Nanobody mutations against a Shewanella nickel superoxide dismutase

The nanobody covers a mostly helical face of the nickel superoxide dismutase from Shewanella. This surface is rich in glutamates, with lysine and arginine among them, and it takes in a loop proline and valines on nearby strands. All structures and outcomes here are computed, so each verdict reflects a prediction and not an experiment.

Target sequence: MLAKILSQIDRRAPFATVAAHCDIPCKIYDPITAQLAVLTMIRMVDLLEELPAFESMSSNQQAQFIRLIAEKEQHGHKVKDEIRVIWGDYIKQPQLDSYPELHELVHSIMLLASKAKQHIDRTITIELLEKVNRFAEIFWLSKGIAVYVATSPYPPTEKLVYPKLES

Starting nanobody: QVQLVETGGGLVQAGGSLRLSCAASGNDFRILPFGWFRQAPGKQRELVAAIRPSGSTDYADSVKGRFTISRDNTKGSVYLQMNSLKPEDTAVYYCAARFYLGDWDDARYWGRGTQVTVSS

Residues are numbered sequentially along each chain, not by an antibody scheme. Mutations are always in the binder, and each mutant is built on and compared with the best design so far.

The first mutant combines Ser54 to Met in CDR2 with Phe99 to Ile in CDR3. Ser54 rests on the target's Pro100, while Phe99 lies against its Glu130 and Lys131 and makes a backbone hydrogen bond to its Arg134. The pair is predicted to be strongly deleterious. No reliable pose emerges, so the cause is unclear.

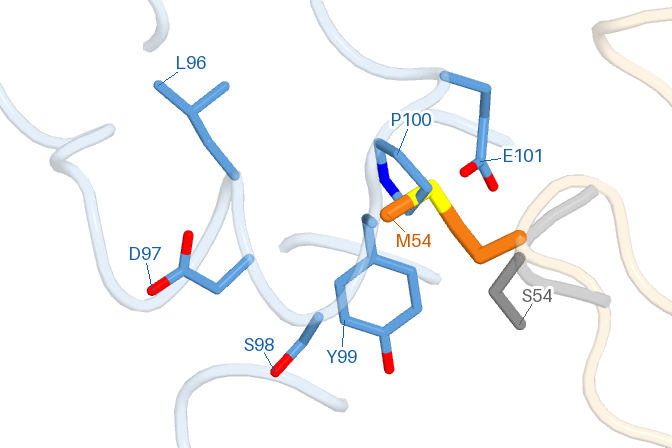
Ser54 to Met, overlaid on the earlier pose near target Pro100 and Glu101, with the old side chain gray, the new one orange and target residues blue. Here and below, any dashes link polar atoms that lie close in one sampled model; some don't hold up in repeat predictions, and the text doesn't count them.

Asp106 to Val and Tyr109 to Arg both alter CDR3, where Asp106 forms a salt bridge with target Lys159 and Tyr109 grazes target Glu127 and Glu130. This mutant is a poorer predicted binder. The pose shifts, Arg109 pairs with Glu130, and Val106 hardly reaches Lys159. The new salt bridge may not make up for the lost one.

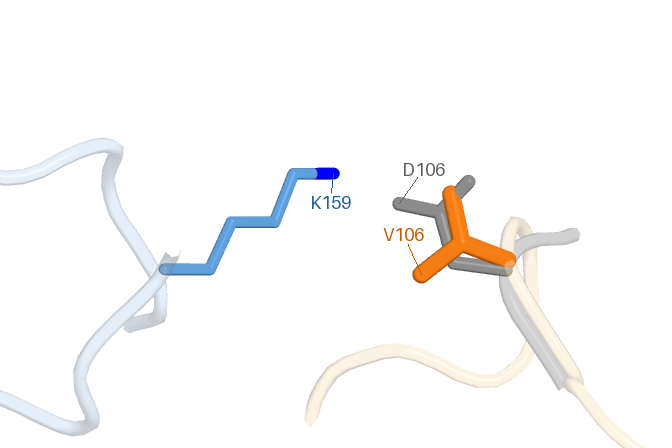
Asp106 to Val beside target Lys159, with the old binder overlaid on the new pose.

Pro33 to Ile changes a CDR1 residue with no stable target contact, and Phe99 to Tyr adds a hydroxyl to the ring lying on target Glu130 and Lys131. The result is a better predicted binder, and both mutations are carried forward. Tyr99 keeps that packing and now touches and hydrogen-bonds to target Glu127, though the backbone bond to Arg134 is gone. Ile33 brushes target Arg134. A hydroxyl plausibly suits this acidic edge, but either mutation could contribute.

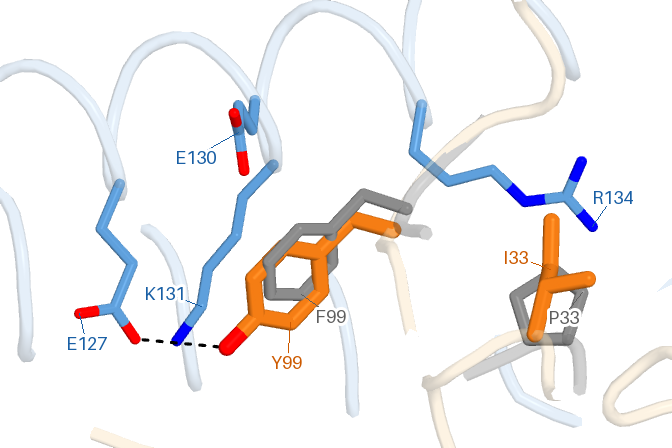
Phe99 to Tyr and Pro33 to Ile with target Glu127, Glu130, Lys131 and Arg134.

Tyr100 to Ile comes with Tyr109 to Asn. The binder's Tyr100 spans target Glu130, Asn133, Arg134, Val149 and Val161, whereas Tyr109 only skims Glu127. The mutant is a much poorer predicted binder and has no dependable pose. Losing the broadly engaged ring is the likelier cause.

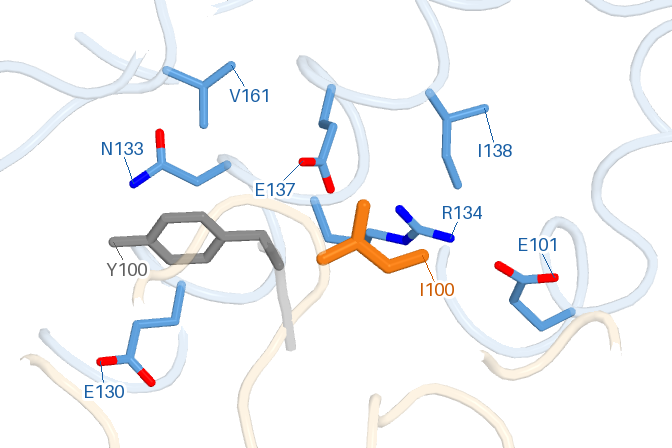
Tyr100 to Ile, overlaid on the earlier pose near target Asn133, Arg134 and Val161.

Further along CDR3, Leu101 to Pro is paired with Gly102 to Arg. The Leu101 backbone hydrogen-bonds to target Glu137, and Gly102 sits at the fringe of target Val149. Together they are predicted to be highly deleterious. Arg102 gains a salt bridge with target Glu130, but Pro101 merely leans on Glu137. Proline has no amide hydrogen to donate, and both mutations may restrict the loop's shape.

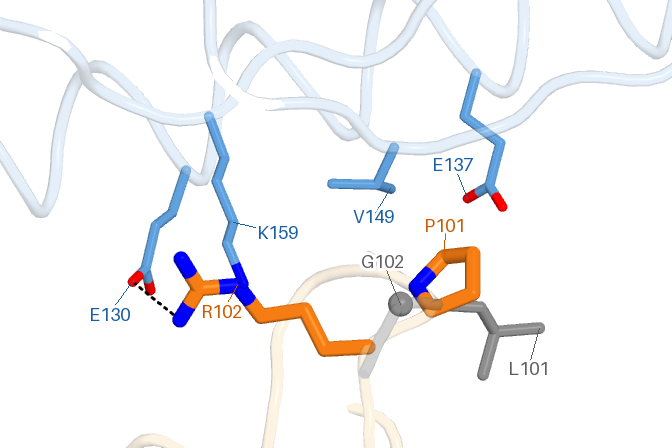
Leu101 to Pro and Gly102 to Arg with target Glu130, Glu137 and Val149.

Asn27 to Asp alters a CDR1 residue in faint contact with target Glu104, while Tyr100 to Leu replaces the ring reaching from target Glu130 to the valines. This is a far poorer predicted binder. Asp27 has no lasting contact. Leu100 touches target Asn133, Arg134, Glu137 and Val161 but misses Glu130 and Val149. New hydrogen bonds from binder Tyr99 and Tyr109 apparently cannot offset that shorter reach.

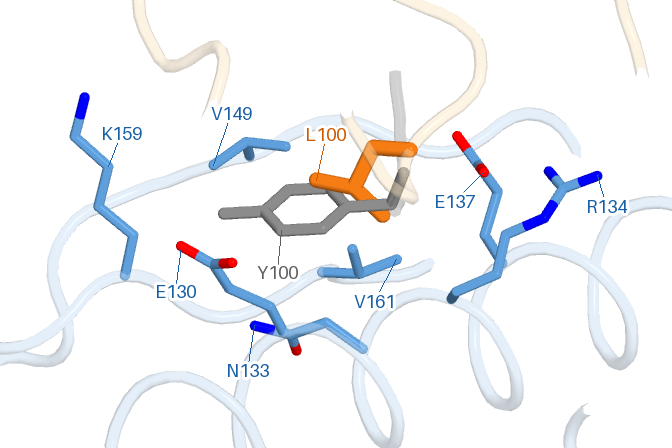
Tyr100 to Leu with target Glu130, Asn133, Arg134, Val149 and Val161.

Arg52 to Gln affects a CDR2 residue without a consistent partner, and Leu101 to Ser changes the one whose backbone binds target Glu137. The combination is predicted to be beneficial and becomes the best design so far. Ser101 keeps the backbone bond and adds a side-chain hydrogen bond to the same glutamate. Gln52 lightly touches target Arg134. The added bond may help, as may removing a positive charge near that arginine.

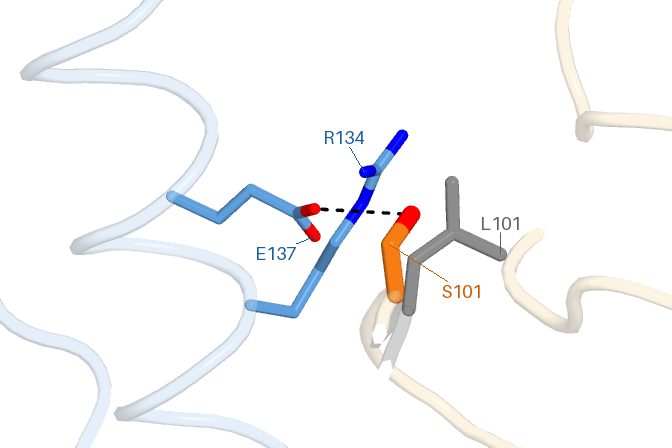
Leu101 to Ser with target Arg134 and Glu137.

Tyr100 to Lys and Asp106 to Glu change the ring over target Asn133 and Arg134 and the acid paired with target Lys159. Predicted binding is much poorer, and the complex cannot be placed with confidence. Lysine lacks a flat face and would bring positive charge near Arg134, although the longer acid could also matter.

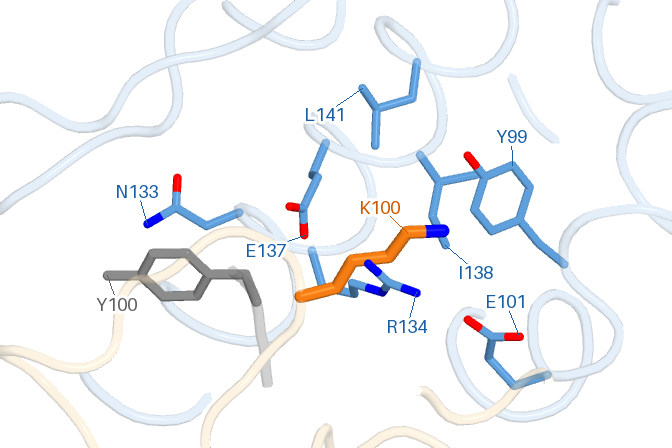
Tyr100 to Lys, overlaid on the earlier pose near target Asn133, Arg134 and Glu137.

Arg30 to Ile, in CDR1, replaces the salt-bridge partner of target Glu104, and Ser101 to Thr adds a methyl beside the hydroxyl bound to target Glu137. The pair is predicted to be neutral and is not kept. Ile30 still lies against Glu104, Thr101 retains both hydrogen bonds, and binder Arg108 trades packing on target Ile126 and Glu130 for contacts with Thr123 and Glu127. The Glu104 salt bridge thus seems dispensable here.

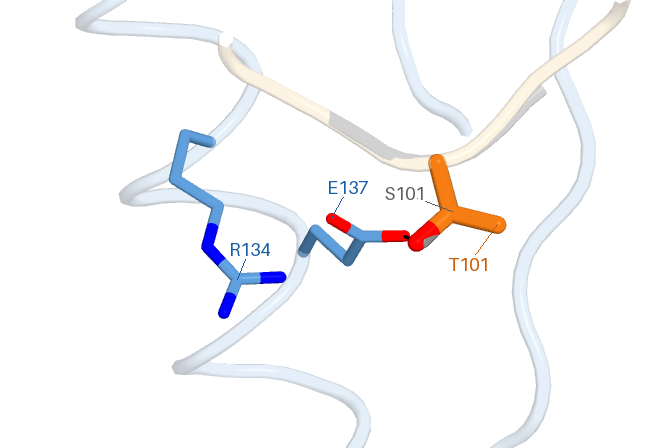
Ser101 to Thr with target Arg134 and Glu137.

Pro53 to Leu changes a CDR2 residue resting on target Glu101, while Tyr100 to Leu again removes the ring across target Glu130, Asn133 and Arg134. The effect is predicted to be severely deleterious, with no trustworthy pose. Leu100 is common to this and an earlier large loss, which makes it the main suspect without clearing Leu53.

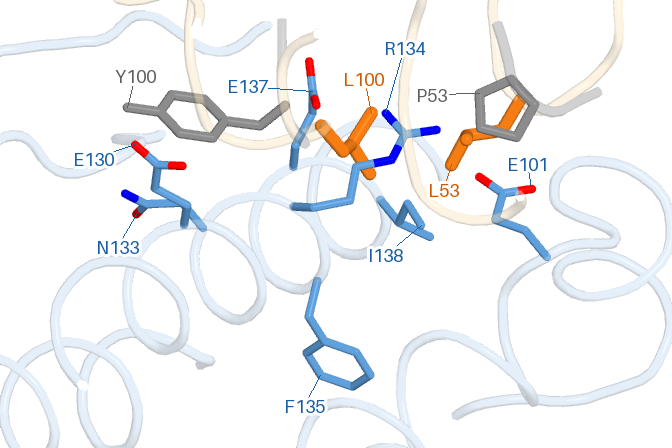
Tyr100 to Leu and Pro53 to Leu, overlaid on the earlier pose near target Glu101, Asn133 and Arg134.

Ile31 to His is combined with Ser101 to Tyr. Ile31, in CDR1, nestles against target Glu101, Glu104 and Leu105, and Ser101 hydrogen-bonds to target Glu137. The mutant is a much poorer predicted binder. His31 retains only Glu104, binder Arg30 stops packing on that residue, and Tyr101 keeps just the backbone bond. A polar ring probably fits poorly beside Leu105, and Tyr101 may be too bulky.

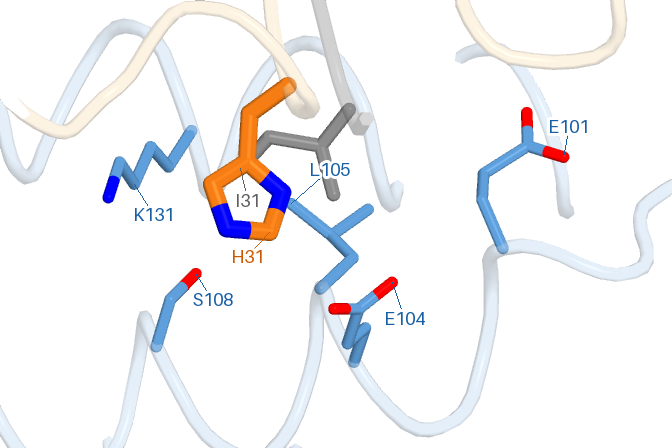
Ile31 to His with target Glu101, Glu104 and Leu105.

Ile31 to Ala shortens the side chain on target Glu101, Glu104 and Leu105, and Pro53 to Arg changes another neighbor of Glu101. These mutations are predicted to be deleterious. The pose moves, Ala31 scarcely meets Glu101, and binder Arg30, Ser54 and Tyr99 lose some packing. Arg53 lands against the like-charged target Arg134. Both reduced packing and repulsion are plausible causes.

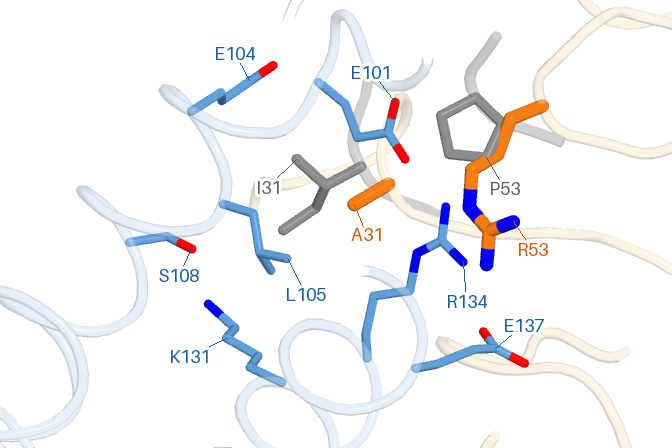
Ile31 to Ala and Pro53 to Arg with target Glu101, Glu104, Leu105 and Arg134.

Ser54 to Ala trims the residue on target Pro100, and Tyr100 to Thr shrinks the one stretching from target Glu130 to Val149 and Val161. A far poorer predicted binder results. Ala54 preserves its contact, but Thr100 reaches only target Asn133 and Arg134, again suggesting that this site needs a large side chain.

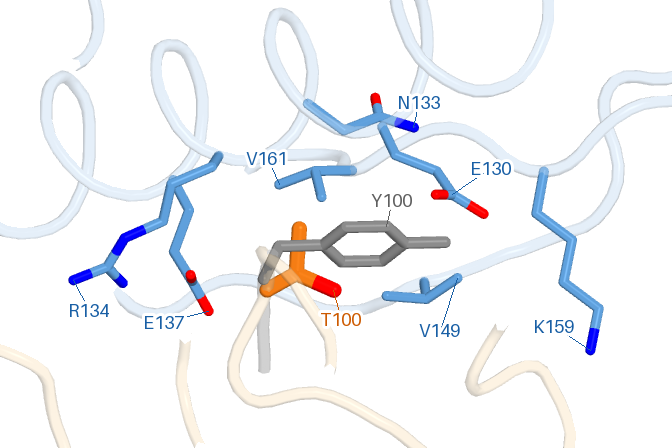
Tyr100 to Thr with target Glu130, Asn133, Arg134, Val149 and Val161.

Ser101 to Leu removes the hydroxyl bound to target Glu137, and Gly102 to Leu adds bulk where the loop just meets target Val149. The net change is predicted to be neutral, so the best design so far stands. Leu101 keeps the backbone bond, Leu102 settles onto target Val147, Tyr148 and Val149, and binder Asp103 gains a salt bridge with target Lys159. These gains may balance the lost side-chain bond and the packing that binder Ile31 loses on target Glu101.

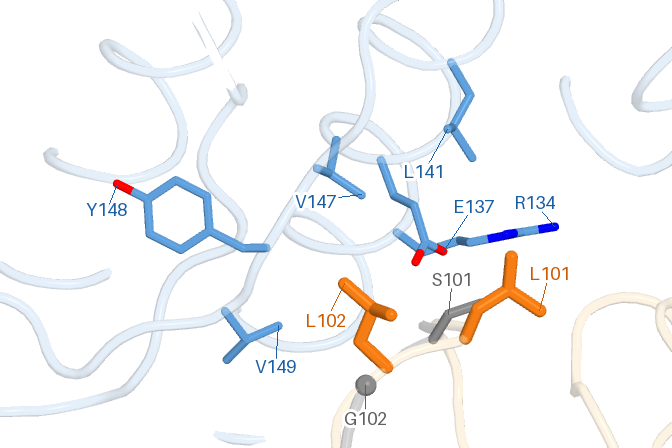
Ser101 to Leu and Gly102 to Leu with target Glu137, Val147, Tyr148 and Val149.

Ile33 to Pro reverts a residue that brushes target Arg134, and Ser54 to Asp puts a charge against target Pro100. This pair is predicted to be strongly deleterious. Pro33 has no settled contact and Asp54 stays on Pro100, while binder Tyr99, Asp106 and Arg108 each lose packing. Proline may reshape the loops, or the acid may be unwelcome near target Glu101, but the contacts do not settle it.

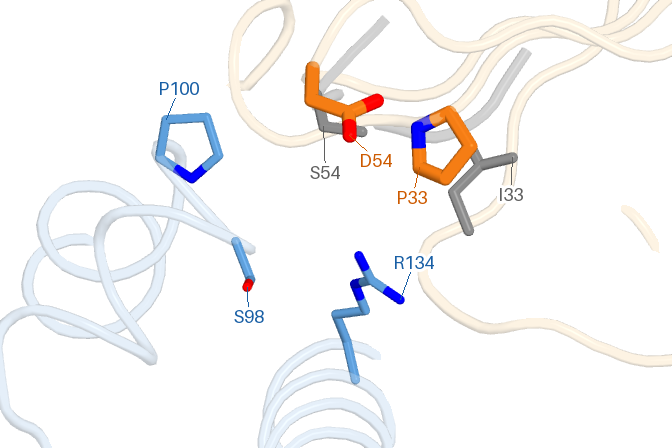
Ser54 to Asp and Ile33 to Pro with target Ser98, Pro100 and Arg134.

The best design overall carries Pro33 to Ile, Arg52 to Gln, Phe99 to Tyr and Leu101 to Ser. It is a far better predicted binder than the starting nanobody, and its interface is modelled with confidence.

Final nanobody: QVQLVETGGGLVQAGGSLRLSCAASGNDFRILIFGWFRQAPGKQRELVAAIQPSGSTDYADSVKGRFTISRDNTKGSVYLQMNSLKPEDTAVYYCAARYYSGDWDDARYWGRGTQVTVSS

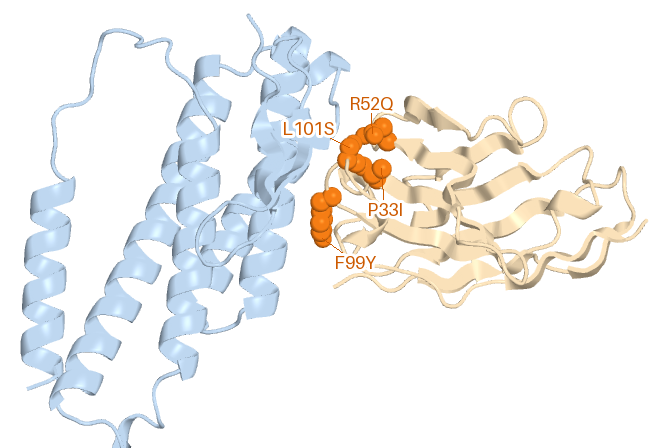
The whole final complex, with the target pale blue, the binder pale orange and the changed side chains as orange spheres.

All mutations come in pairs, so preferences at single positions remain inferences. The predictions most consistently favor tyrosine at binder position 100, covering target Glu130, Asn133, Arg134, Val149 and Val161. Every mutant replacing it is a much poorer predicted binder. Beside it, they favor Tyr99 reaching target Glu127, and serine or threonine at 101 bonding to target Glu137 through both backbone and hydroxyl. Leu101 is tolerated alongside Leu102.

Around this core, the predictions favor keeping binder Ile31 against target Leu105, Asp106 paired with target Lys159, and the compact Pro53 and Ser54 against target Glu101 and Pro100. Ile33 and Gln52 are worth retaining despite their light contacts. The favored design also pairs binder Asp28 with target Lys131 and Arg108 with target Glu130, though neither is tested, while the charge on Arg30 appears optional. The predictions argue against proline or tyrosine at 101, a small or polar residue at 31, and positive charge facing target Arg134.